# Side chains at a minibinder's interface with a DUF2288 protein

The target was a DUF2288 domain-containing protein from Bacteriovoracales.

Target sequence: MTDDTPKNEDQDLLERLQNDIDEAIWEIIEPHHNRESAYLLSSDLELAPVGMAMAKDQIEYIRGWLTDGSMARPNEEQIKVWKEQDVKFNYLIVQPYVLIQVKQDELQ

Starting binder sequence: SSFAENVAILERKLGDEFTRFYSALLKEFKGEMGDEFDRRFSAFLRSLERKGLLDEEDDSEEAREELSYALLYFFRDMRKLARELKAARAQ

Folding the sequences together gives this model.
């Protein structure tokens, strides 16, 4: 195996995941949140690299993000605000998970 | 099953989740896409039926979850299609 082979496979997966990211509103995410499958990423993380870690079952990275709070379940106060303000998200589906991140222009 | 029958099955299986989802689809896509929205949604319902996801004898949580993901994927696909149609009209 050459050094390029693992790098190319990861890059291909990352590109596919990037292409799968799209915009959503809370209403289409909420059922997945109610099943405890939706996770909010802080602006410090990127959806596709985190999605790749989840697809590859890289538990130690995921545990780290959950521990430091950069990846968390939405709380009731956040959800109330999002519904009232019709906040837009970027989201990425990596079953059985849905990753969401508030769009940068919505953070103000 | 007919279009109306398949919609009714979704309403029975998912309740308010489907009602809110369909409202979001109409709000986001019907005005922009017109008849193309109707064709795509009808095709989507037929695909659910072919996959067995509209079988009312299967009321397991696993089946409902799979159906819920199918809705979410369809929303994503519709967004991509809407962007492609808008880009094509702008040329």

None of these binders was made or assayed, so every structure and outcome is a computed prediction.

## Around the target's I93 and P96

The first candidate carried Y69->F in binder helix 4. The tyrosine lay against the target's H32, I93, Q95, P96 and V98 and hydrogen-bonded to the P96 backbone. The edit was predicted to be helpful, and this became the best design so far. Phenylalanine kept the same neighbors without the hydrogen bond, suggesting that the bond had not repaid the cost of taking a hydroxyl out of water.

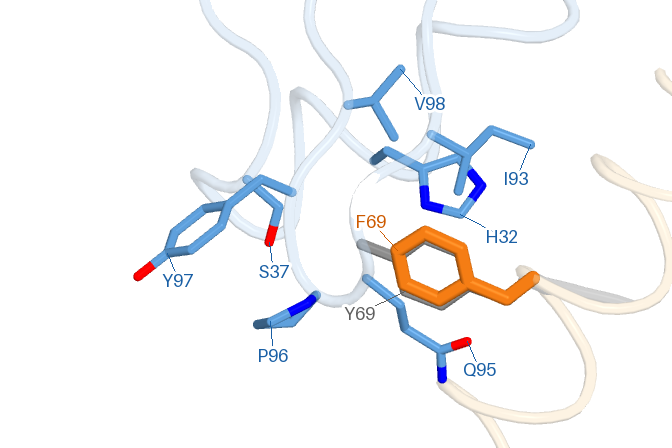
Y69->F beside target H32, I93, Q95, P96 and V98, with the old side chain gray, the new one orange and target residues blue. The close-ups each come from a single predicted structure, whose polar contacts are dashed; the description keeps to bonds found in a majority of the models.

F69->L then replaced the ring on that patch with a branched aliphatic group. This was predicted to be very harmful. Leucine reached only target H32 and I93, the binder shifted, and its E17 and E61 lost their salt bridges to target R35. Leucine was probably too small to span the patch, and F69 stayed.

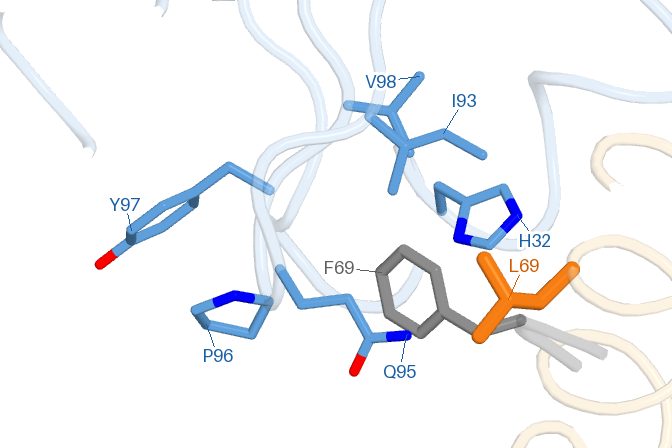
F69->L with target H32, I93, Q95, P96 and V98.

## The target's I28 and the acidic stretch near D22

In binder helix 2, F21->L changed a residue that only grazed target I28. The prediction was that it would be harmful. Leucine sat more fully against I28, but the binder's salt bridges to target R35 disappeared. The ring may have mattered more for positioning the binder's helices than for touching the target.

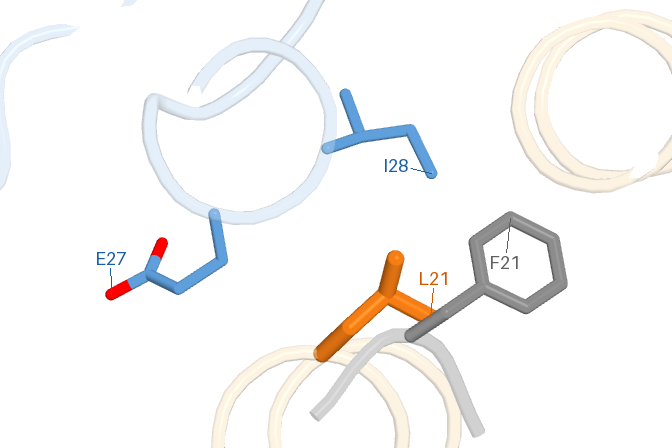
F21->L near target E27 and I28.

The next candidate carried R79->Y, where the binder's arginine rested against target D22. It was predicted to be harmless but no improvement, and was not kept. Tyrosine maintained that contact and hydrogen-bonded to target E23, perhaps making up for the positive charge removed from this acidic surface.

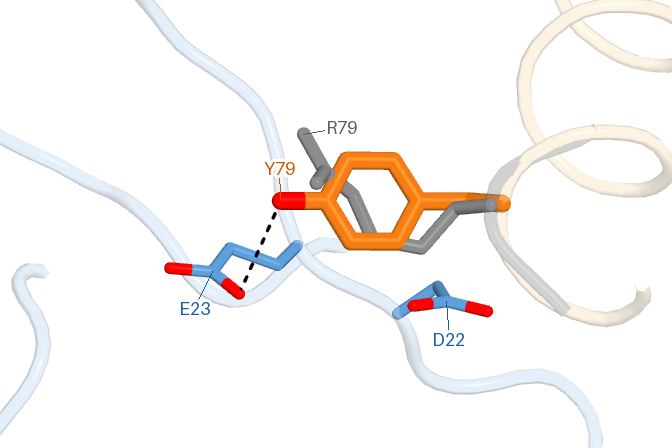
R79->Y beside target D22 and E23.

R76->S shortened a binder residue that formed a salt bridge with target D20 and a backbone hydrogen bond with target Y91. A harmful effect was predicted. Serine made neither interaction and merely brushed target D22 and Y91, while binder K80 lost its hydrogen bond to the target's N19 backbone. Arginine's reach and charge probably both mattered.

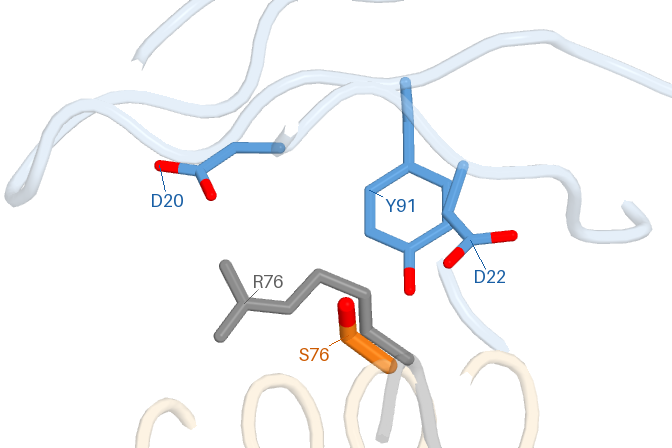
R76->S with target D20, D22 and Y91.

## The target's helical face from P31 to R35

Binder S68 hydrogen-bonded to target R35, and S68->Y put a large ring in its place. The edit was predicted to be neutral, so serine remained. Tyrosine leaned on target P31 and R35 and made a backbone hydrogen bond with H32. The added packing may simply have offset the lost bond to R35.

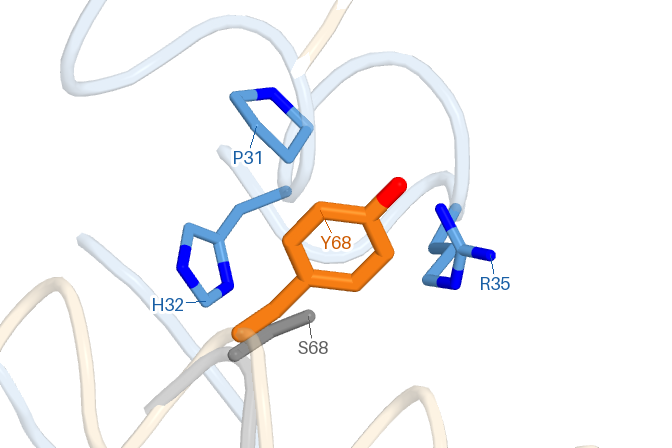
S68->Y alongside target P31, H32 and R35.

E17->K reversed the charge of a binder residue that touched target P31 and paired with R35. This candidate's edit was predicted to be harmful. In a shifted pose, lysine formed salt bridges with target E27 and D86, while binder E61 lost target R35 and binder F69 left target P96. The new charge pairs apparently could not compensate for disturbing the original arrangement.

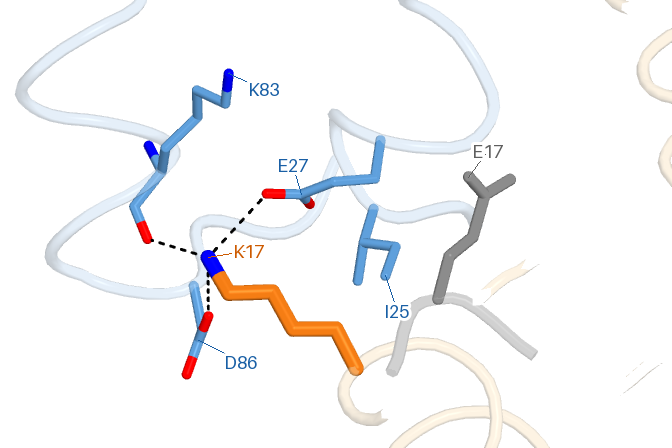
E17->K with target I25, E27, K83 and D86, the old binder overlaid on the new pose.

## The surface between the target's I28, Y91 and I93

Binder L72 nestled among target I28, H32, Y91, I93 and V98. L72->Y, which made it larger and more polar, was predicted to be severely harmful. Tyrosine still touched Y91 and I93 and hydrogen-bonded to the target backbone at D20 and I93, but it lost the other neighbors as the binder moved. Most likely the ring did not fit the space leucine had filled.

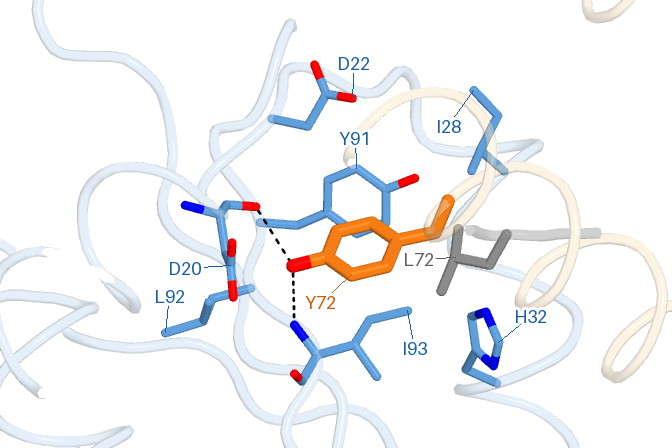
L72->Y among target D20, I28, H32, Y91 and I93.

F69->I returned to the binder ring that covered target H32, I93, Q95, P96 and V98. It came out as harmful in the prediction. Isoleucine held on to H32, I93 and Q95 but fell short of P96 and V98. Leucine had missed those too, which suggested that the patch called for a ring's breadth as well as its hydrophobicity.

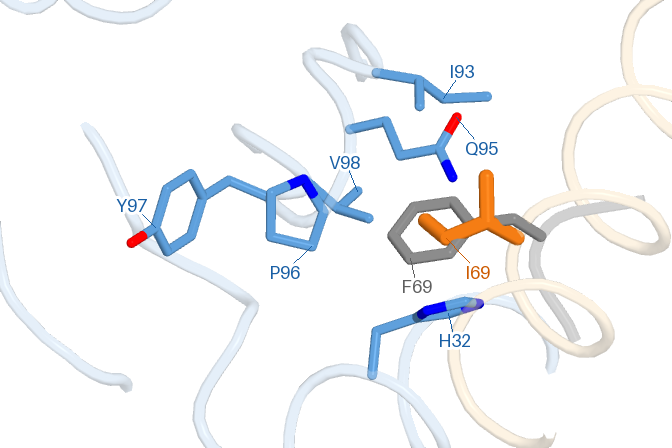
F69->I with target H32, I93, Q95, P96 and V98.

F75->H put a smaller, polar ring where the binder's phenylalanine touched only target I28. The edit was predicted to be helpful and joined F69 in the best design so far. Histidine contacted target A24, I28 and Y91 and hydrogen-bonded to Y91, while the binder's own A24 met target I25. A ring able both to pack and to hydrogen-bond seemed to suit this partly polar spot.

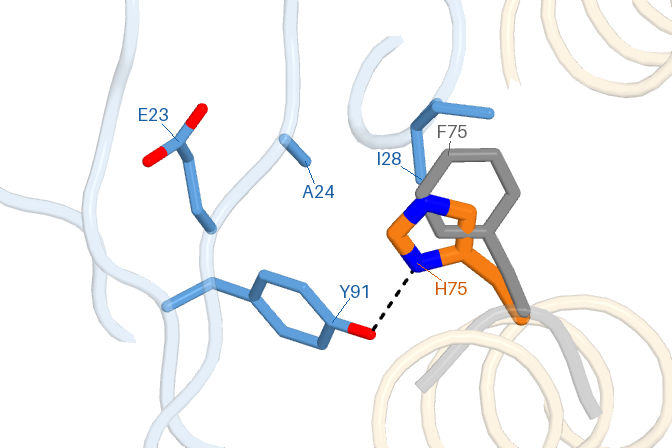
F75->H beside target A24, I28 and Y91.

## Binder helix 4 near the target's D22 and Y91

Building on that design, R83->K exchanged one basic binder residue for another at a salt bridge with target D22. It was predicted to be harmless, with no gain to carry forward. Lysine formed the same bridge, so the charge probably counted for more than the shape of the group carrying it.

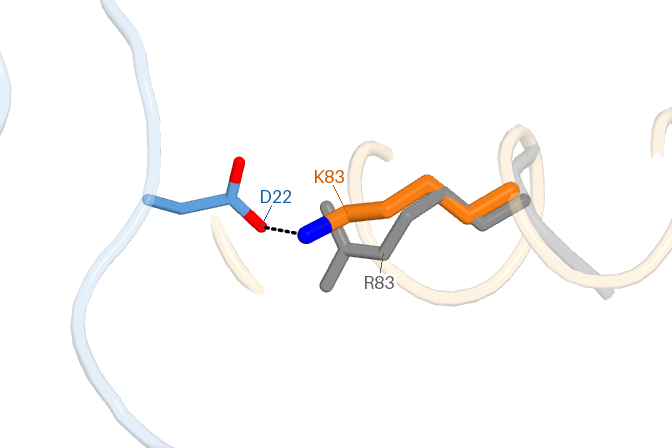
R83->K next to target D22.

H75->G removed the binder side chain that lay against target A24, I28 and Y91. The predicted effect was very harmful. Glycine lost that packing and the hydrogen bond to Y91, leaving only a glancing contact with target D22. It likely left a gap, and its flexibility may also have destabilized the helix.

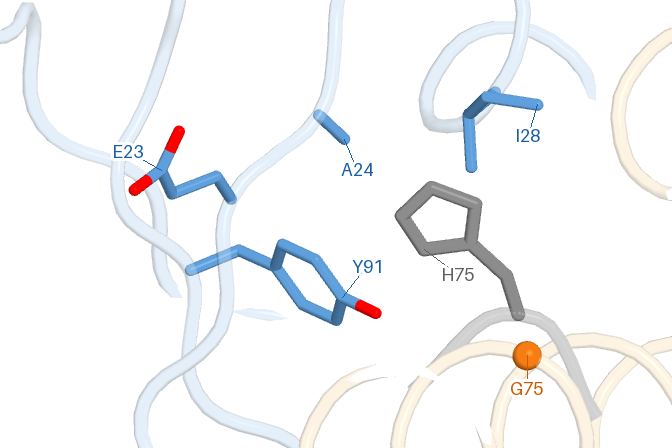
H75->G with target A24, I28 and Y91.

## The margins of the interface

S68->N altered a binder residue whose only contact in the best design so far was a backbone hydrogen bond with target H32. No real change was predicted, and the edit was set aside. Asparagine kept that bond and added nothing, consistent with an interaction that depended little on the side chain.

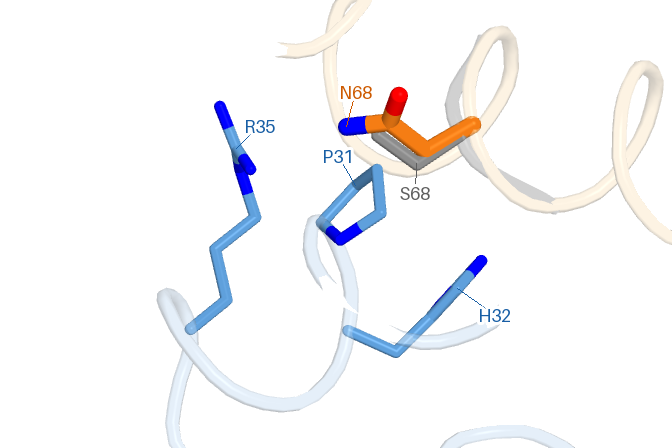
S68->N near target P31, H32 and R35.

Near the binder's C terminus, A88->K added a charge where alanine had no lasting contact with the target. It was predicted to be neutral and was not adopted. Lysine found no partner either, presumably because it was too far away.

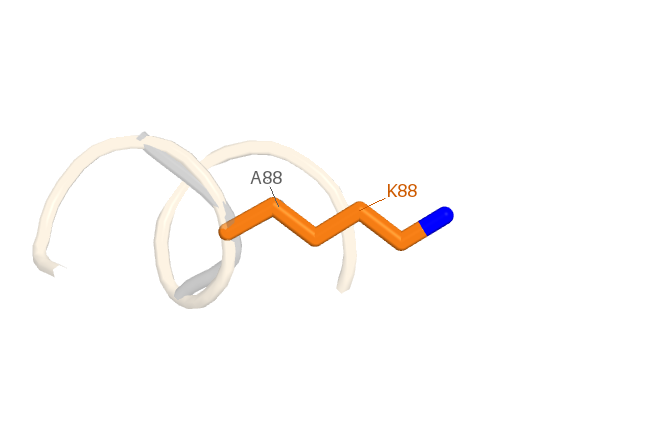
A88->K, with no target residue close enough to be drawn.

Another candidate, S68->V, put a branched nonpolar group at the binder position that shared a backbone hydrogen bond with target H32. Predicted to be merely harmless, it was not kept. Valine preserved the bond and added packing against target P31, H32 and R35, which apparently contributed little.

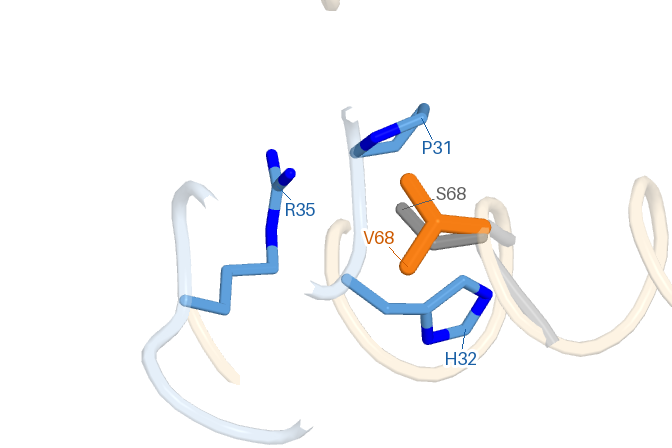
S68->V beside target P31, H32 and R35.

S68->L replaced the same serine, still bonded to target H32, with a longer nonpolar residue. The prediction was again neutral, and serine stayed. Leucine retained the backbone bond and touched target P31 and R35. Together with tyrosine, asparagine and valine, it pointed to a roomy position where extra contact earned little.

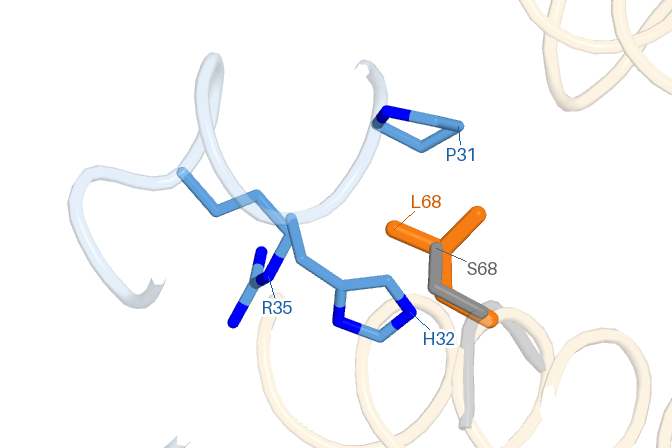
S68->L with target P31, H32 and R35.

E61->R reversed the charge of a binder glutamate that formed a salt bridge with target R35. This was predicted to be harmless, though without benefit, and E61 was retained. Arginine made no stable target contact. The bridge therefore seemed dispensable, perhaps because binder E17 also paired with R35.

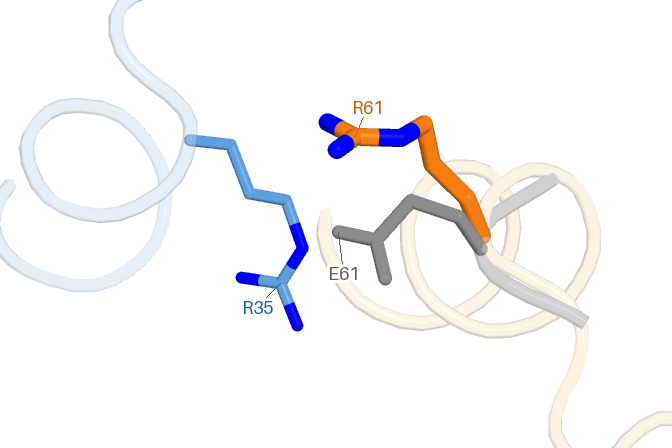
E61->R near target R35.

F21->S put a small polar residue in place of the binder ring that now rested on target I28. The edit was predicted to be harmful. Serine touched target E27 and I28, but other helix 2 contacts were lost: binder E17 with target N34, binder R20 with target E27, and binder A24 with target I25. As with leucine, removing the ring may have changed how this helix sat.

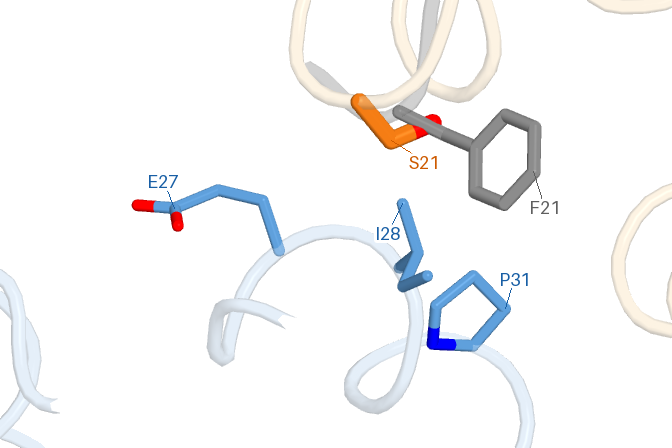
F21->S beside target E27, I28 and P31.

## The interface as a whole

The best design overall carried Y69->F + F75->H, edits that together were predicted to be very helpful relative to the start, and its interface was modelled with confidence.

Final binder sequence: SSFAENVAILERKLGDEFTRFYSALLKEFKGEMGDEFDRRFSAFLRSLERKGLLDEEDDSEEAREELSFALLYFHRDMRKLARELKAARAQ

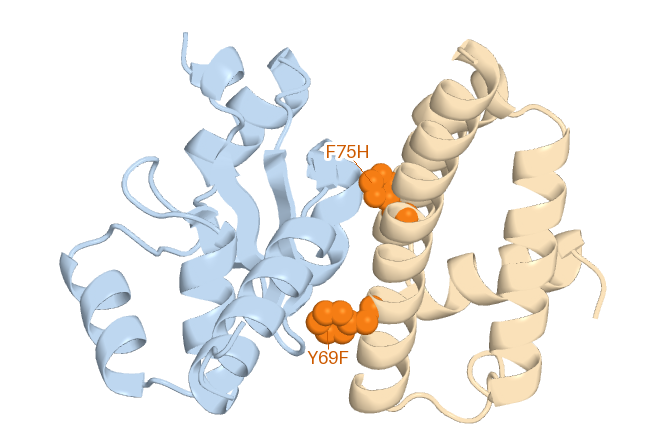
The final complex, with the target pale blue, the binder pale orange and the side chains that differ from the start as orange spheres.

The predictions favored a binder that laid helix 4 across the target's nonpolar surface with closely fitted side chains. That meant phenylalanine at binder position 69 to reach target P96 and V98, leucine at 72 against target Y91 and I93, and histidine at 75 to pack and hydrogen-bond with target Y91.

Around this center, they favored arginine at binder position 76 facing target D20, glutamate at 17 facing target R35, and phenylalanine at 21 beside target I28. Binder positions 61, 68, 79, 83 and 88 tolerated the edits tried without gaining from them.

The predictions argued against an aliphatic residue at binder position 69, tyrosine at 72, glycine at 75, smaller side chains at 21 or 76, and a positive charge at 17. New contacts alone were a poor guide: every candidate that shifted the pose gained some, yet each was predicted to bind less well.